# Mutating a minibinder against a putative PIN family toxin

The target is a putative toxin-antitoxin system toxin component of the PIN family.

Target sequence: MGAVTKVVIDTNVFISAFGWDGKPEAVLSLMEQRKIVNCITNDIYSELQRVVACPKLKFSPTLQVNILEFVFSWSSFVQPKETVAVIADDPDDDKILACAIAANASAIISGDPHLLSLGSYRSIPIMTPAQFLEHKH

Starting binder sequence: VSEELFERILEEYEEVVETKPSSEETQEEAKRIIKRLRKAIKNDDPEEALKLFIELQNAMLEILEEAWRQ

The predicted pose of the binder on its target:
């Protein structure tokens, strides 16, 4: 029966989806339909808190709350089991990889070229939102 | 619209505070933040509401950490 696919969604995907005045991307719609489950760690969530507050984004307080509440409510929090040090120049990307391992995720969804250039990590494919939606995940 | 949804969210957070295994100190801090947040929402103070929401989220993350240590 429609198995729930576990994914790890990079912070920048959430920012992009909500930054267009609350029109969520189709990936966020899949979360609301419970067809995928986003997996997240406390450290990744804390990064999201800092990112939505970035002055350059100019997100209103209401939009910041909406993003944070959505991600908190529709994500499954997991405890990282191991430290990952694959991308030396971007430890925030290493947190995404560690989360995917801890969750036994089926995919990592990101627009970040550093993550995308890996193609996969320990058999977990890394892809854009568009690529994920094309593969009926 | 948003006030009704926000109150439902706060009720869900209160349920987590009451049911997850965590220290009494962490539970009481979360409850104090929820009270202040309800007041900020009622007073239409979005900057204070955001600040308190972040504090509440951090308290909820601490509850998760404590539960994982159990």

All structures and binding effects here are computed predictions, and experiments might show something different.

## W68E

In the W68E variant, the binder's hold on the target is predicted to be weaker. W68 sits near the end of the binder's third helix, where its indole lies against target residues N42, F77, V78 and Q79. Glutamate finds no lasting partner there. Among other shifts, binder L64 leaves target F77, and binder L61 loses target Y45 and its backbone hydrogen bond to N42, though it picks up F72. A charged, flexible side chain is probably a poor substitute for a broad ring on this patch. The starting design stays.

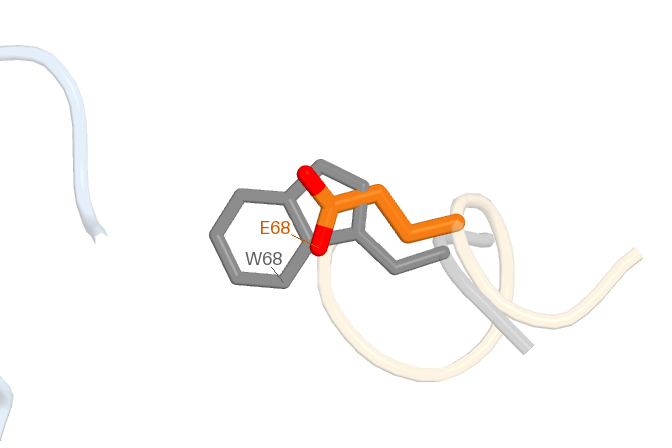
W68E, with the old binder laid onto the new pose, the old side chain gray and the new one orange; target residues, blue in these close-ups, are too distant to be drawn here. Dashes in these pictures mark polar contacts in a single prediction; some don't hold up in repeat predictions, and the text doesn't count them.

## Y13R

Should Y13R be adopted, the target is expected to be held much more tightly. The tyrosine, on the binder's first helix, rests against target F72. Arginine keeps that contact and adds a salt bridge to target E69, while binder Q57 slips off F72. The gain plausibly comes from arginine serving both neighbours: its long side chain can lie along an aromatic ring while presenting a positive charge to a carboxylate. Y13R is carried forward.

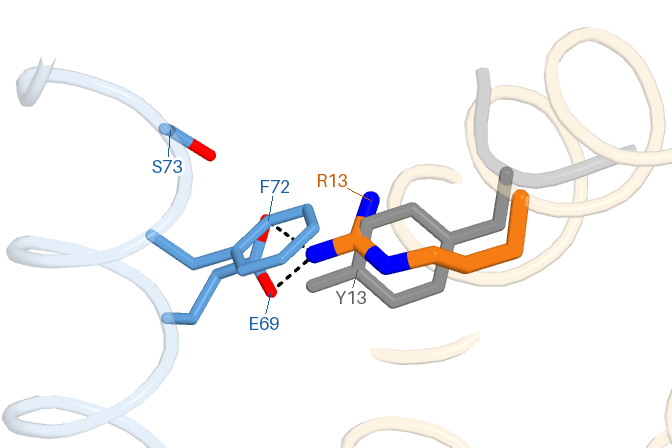
Y13R, shown with target residues E69, F72 and S73.

## F53Y

For the F53Y variant, the predicted binding affinity improves. F53, on the binder's third helix, nestles against target V65, L68 and E69. Tyrosine preserves this packing and also hydrogen bonds to both the side chain and the backbone of E69. Since the residues differ only by a hydroxyl, the likely benefit is added polar bonding at little cost to the fit of the ring. F53Y joins Y13R in the best design so far.

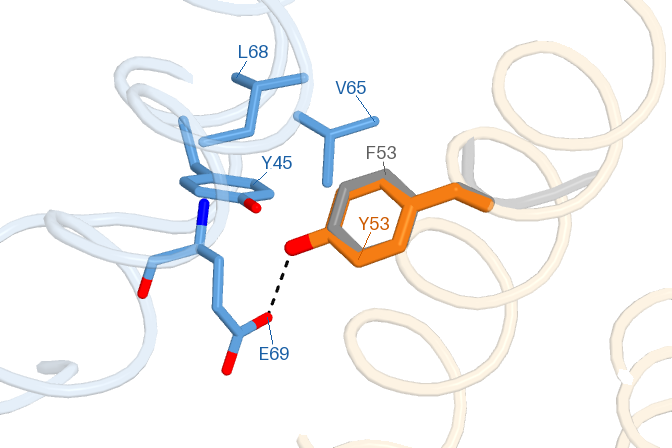
F53Y among target residues Y45, V65, L68 and E69.

## L61D

In the L61D variant, the modelled hold on the target is far weaker. Binder L61, on the third helix, fits against target N42, Y45 and F77 and makes a backbone hydrogen bond to N42. With aspartate, the binder cannot be placed reliably, so there are no new contacts to interpret. A reasonable inference is that a carboxylate between these aromatic rings would shed water without finding a compensating charge. Leucine is retained.

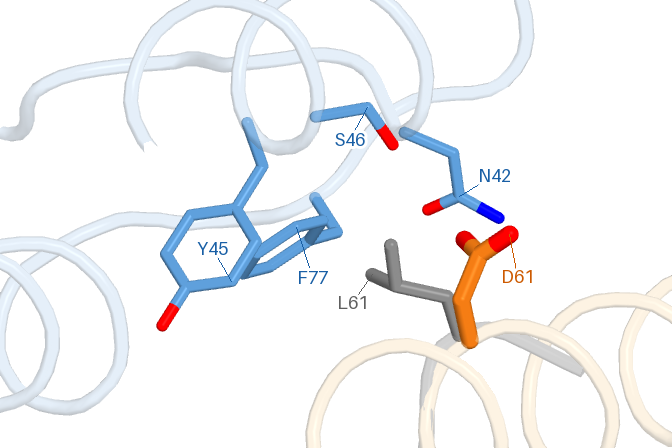
L61D laid onto the earlier design's pose, with target N42, Y45, S46 and F77.

## L61I

With L61I in place, the target is predicted to be held more weakly. Isoleucine still meets target N42 and Y45, but loses F77 and the backbone hydrogen bond to N42. Binder Q57 regains target F72, apparently without making up the difference. Isoleucine is about as hydrophobic as leucine but branches closer to the backbone, which suggests that this site is sensitive to shape as well as polarity. The mutation is dropped.

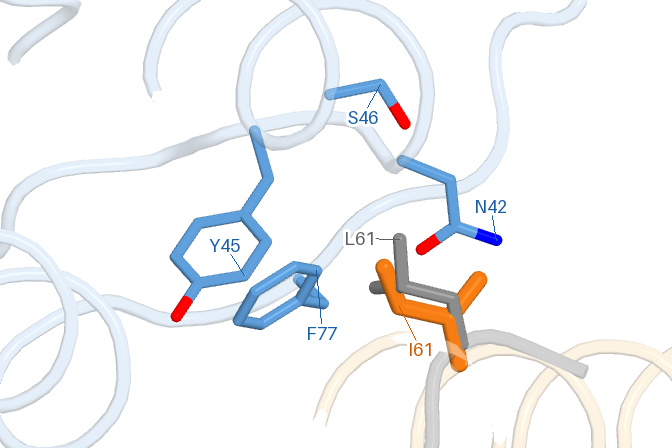
L61I beside target N42, Y45, S46 and F77.

## L5F+Y53D+I54M

For the L5F+Y53D+I54M variant, the computed affinity declines sharply. Beforehand, L5 on the binder's first helix has no stable target contact, Y53 engages target V65, L68 and E69, and the adjacent I54 leans on target Q49. Afterwards, no dependable binding arrangement emerges. Y53D is the natural suspect, because it removes the ring and would bring a negative charge near target E69, but its effect cannot be separated from those of the other mutations. None is kept.

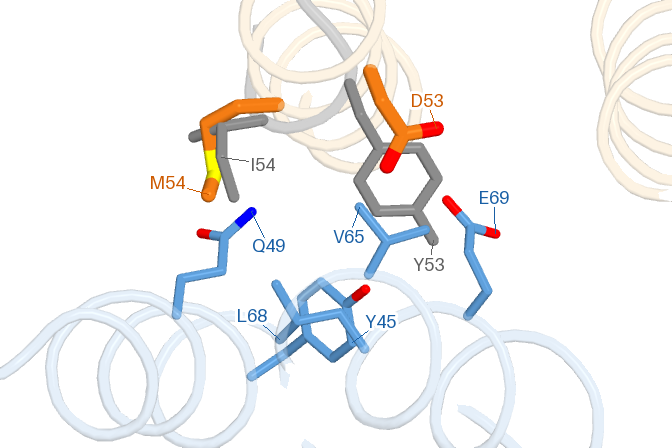
Y53D and I54M, with target Y45, Q49, V65, L68 and E69.

## L5A

In the L5A variant, the binder's predicted hold is essentially unchanged. Neither leucine nor alanine at this first-helix position makes a persistent contact with the target, so shortening the side chain seems to remove nothing the interface uses. The best design so far keeps L5.

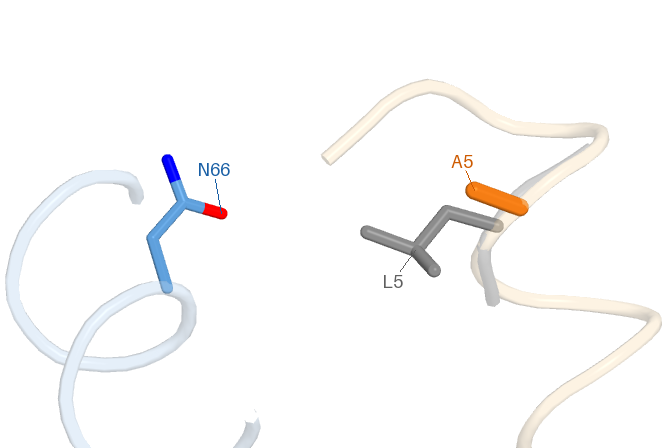
L5A, shown with target N66.

## L61H

Should L61H be adopted, the target is expected to be held far more weakly. Histidine touches target N42 and hydrogen bonds to it, but gives up leucine's contacts with Y45 and F77. The losses spread along the third helix: binder N58 no longer bonds to target Q49, and binder M60 and L64 part from target F72 and F77, respectively. The flat, polar imidazole seems unable to seat the helix as leucine does. L61 stays.

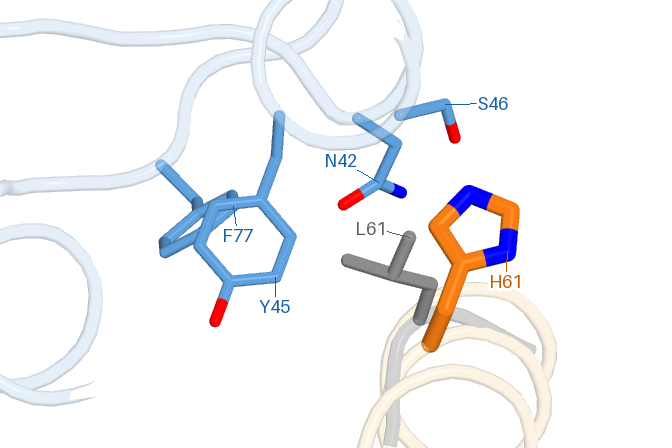
L61H with target residues N42, Y45, S46 and F77.

## W68I

For the W68I variant, the modelled affinity declines. Where tryptophan spans target N42, F77, V78 and Q79, isoleucine reaches only Q79. As with W68E, binder L61 loses its backbone hydrogen bond to target N42 and binder L64 leaves target F77. A new contact between binder P46 and target P61 does not compensate. Hydrophobic character alone therefore looks insufficient, and the breadth of the indole probably helps hold this end of the helix down. Tryptophan is retained.

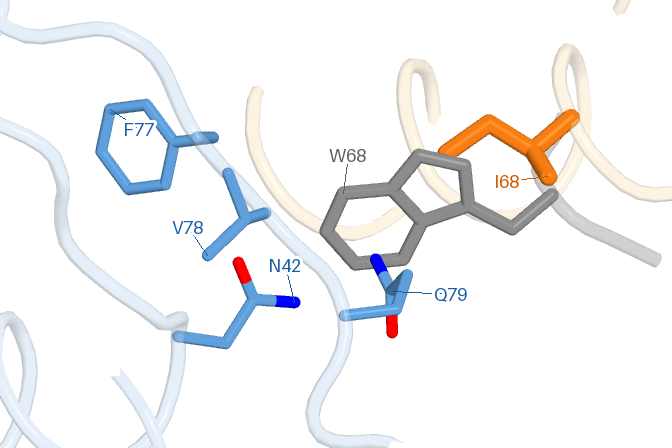
W68I beside target N42, F77, V78 and Q79.

## V16I+K31Y+Q57N

In the V16I+K31Y+Q57N variant, the hold on the target is predicted to be stronger. On the binder's first helix, I16 reaches target F72, where the smaller valine has no lasting contact. Position 31, on the second helix, stays out of the interface as either lysine or tyrosine. On the third, N57 keeps glutamine's hydrogen bond and packing with target Y45, while nearby binder I54 eases away from target Q49.

Extra nonpolar cover for F72 is an attractive explanation, but no variant isolates it, so the credit belongs to the set. All three mutations are carried forward with Y13R and F53Y.

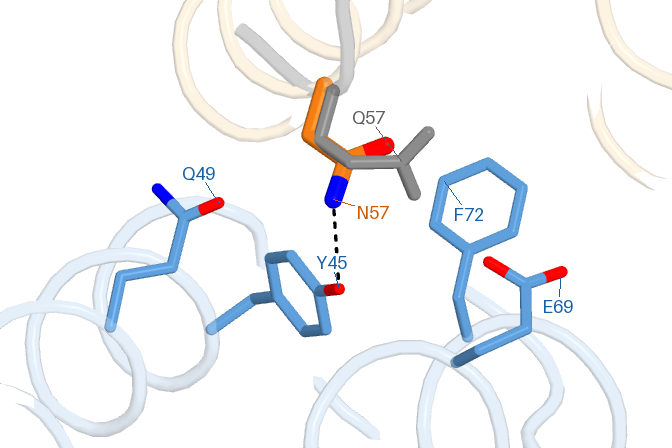
Q57N with target residues Y45, Q49, E69 and F72.

## I54L+L61Y+W68L

With I54L+L61Y+W68L in place, the target is expected to be held much more weakly. Binder L54 settles against target Q49, which isoleucine only grazes. Farther along the third helix, however, Y61 loses leucine's hold on target N42, Y45 and F77 and merely brushes Q79, and the leucine replacing W68 has no stable partner. Binder V1 also loses its contacts with target T62 and V65. The losses at binder positions 61 and 68 agree with the single mutations there, although their shares cannot be separated. The set is discarded.

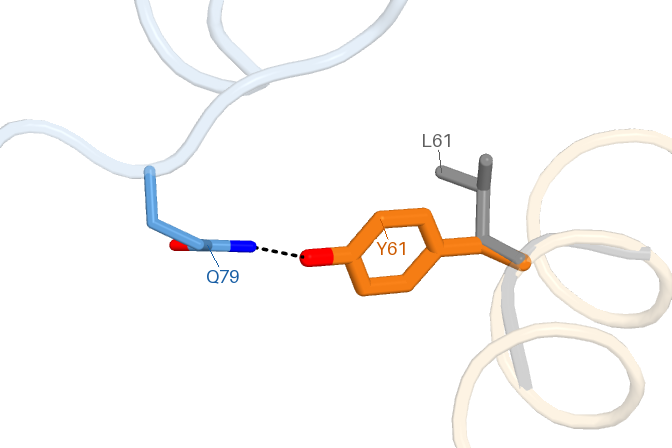
L61Y and target Q79, with the old binder laid onto the new pose.

## L50F+N57D+L61E

For the L50F+N57D+L61E variant, the predicted affinity falls steeply. In the best design so far, these third-helix residues cover a long strip: L50 meets target P61 and Q64, N57 bonds to target Y45, and L61 lies against target N42, Y45 and F77. The variant's placement is too uncertain to assign contacts. Putting carboxylates against an aromatic surface is probably costly, as L61D suggests, but the bulkier F50 may also contribute. None of these mutations is kept.

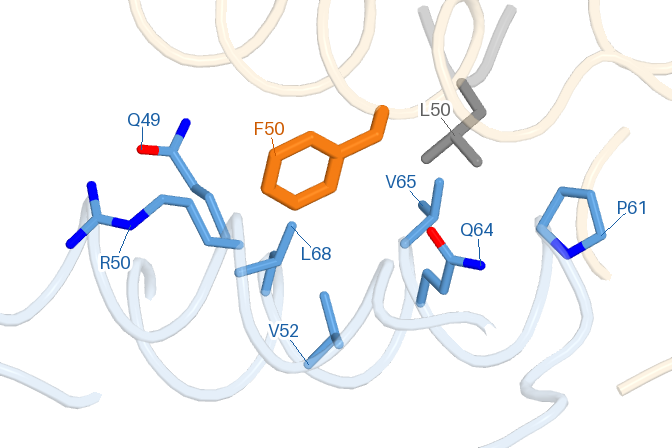
L50F among target Q49, R50, V52, P61, Q64, V65 and L68.

## L5V

In the L5V variant, the computed hold on the target is about the same. Binder L5 now just skims target N66, and valine makes no persistent contact. Together with L5A, this suggests that the position lies at the edge of the interface and contributes little. Leucine remains.

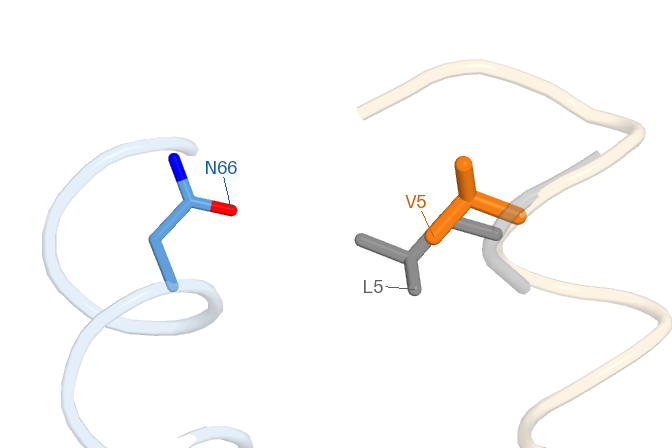
L5V, shown with target N66.

## Y53W

Should Y53W be adopted, the target is predicted to be held more weakly. Tryptophan still lies against target V65 and E69, but loses L68 and tyrosine's hydrogen bonds to E69. The surroundings adjust: binder R13 and N57 gain hydrogen bonds to target S73 and E69, respectively, binder L50 reaches target V65, and binder V1 lets go of target T62 and V65. Tyrosine probably offers a ring size and hydroxyl position that the larger indole cannot reproduce. Y53 stays.

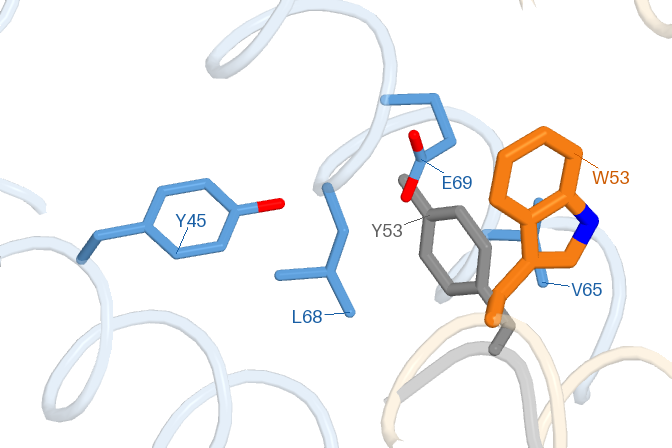
Y53W among target Y45, V65, L68 and E69.

## V1M

For the V1M variant, the modelled affinity holds roughly steady. V1, in the loop at the binder's N terminus, touches target T62 and V65 and makes a backbone hydrogen bond to T62. Methionine keeps V65 and trades T62 for target P61. Either the exchange is even or these terminal contacts are worth little. The mutation is not carried forward.

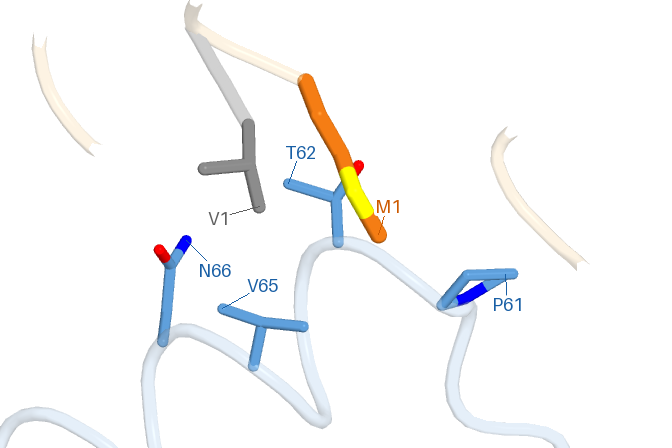
V1M with target residues P61, T62, V65 and N66.

## V1S

In the V1S variant, the predicted hold is again about unchanged. Serine keeps none of valine's contacts with target T62 and V65, while binder E47 comes to rest against target P61. Taken with V1M, this argues that the terminal contacts are dispensable, and that their loss is unlikely to explain the Y53W result. Valine stays.

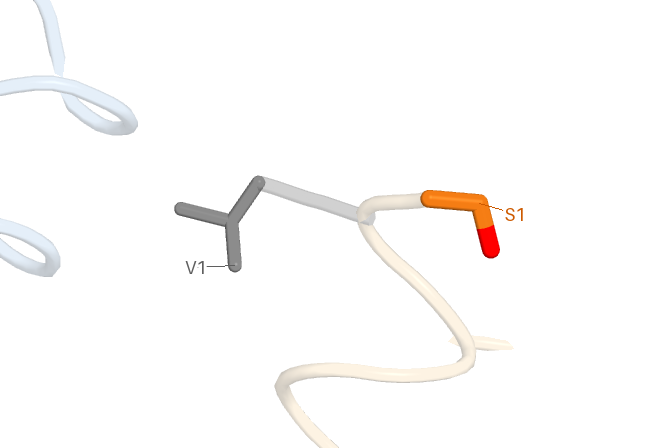
V1S, with the old binder laid onto the new pose and no target residue near enough to be drawn.

## Y13R+V16I+K31Y+F53Y+Q57N

The best design overall combines Y13R, F53Y and V16I+K31Y+Q57N. It is predicted to bind far better than the starting design, and its interface is modelled with confidence.

Final binder sequence: VSEELFERILEEREEIVETKPSSEETQEEAYRIIKRLRKAIKNDDPEEALKLYIELNNAMLEILEEAWRQ

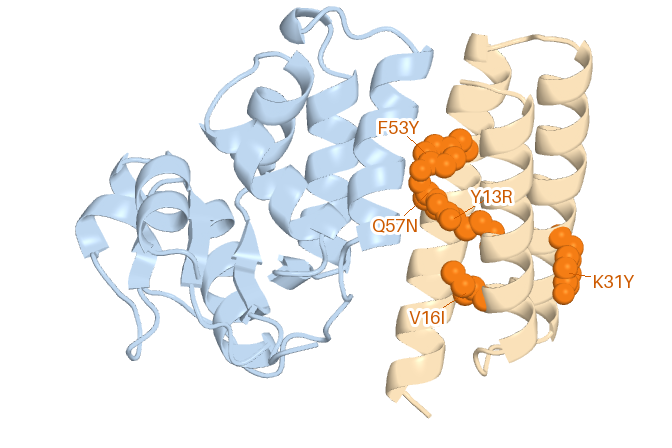
The whole final complex, with the target pale blue, the binder pale orange and the side chains that differ from the start as orange spheres.

## What this target wants from a binder

The predictions favor side chains that combine packing with a polar interaction at target E69. Arginine at binder position 13 supplies a salt bridge while covering target F72. Tyrosine at binder position 53 supplies hydrogen bonds while fitting against target V65 and L68, and does better than phenylalanine or tryptophan.

Around target N42, Y45 and F77, they favor closely fitted hydrophobic residues: leucine at binder position 61, where even isoleucine falls short, and the broad ring of tryptophan at 68. Binder I16, Y31 and N57 are favored as a group, though only I16 and N57 contact the target. Binder positions 1 and 5 tolerate the single mutations tried.

The changes to avoid, on these predictions, are charge, polarity or altered shape at binder position 61, a smaller side chain at 68, and loss of the tyrosine hydroxyl at 53. Aspartate at 53 or 57 is also suspect, although it appears only alongside other mutations.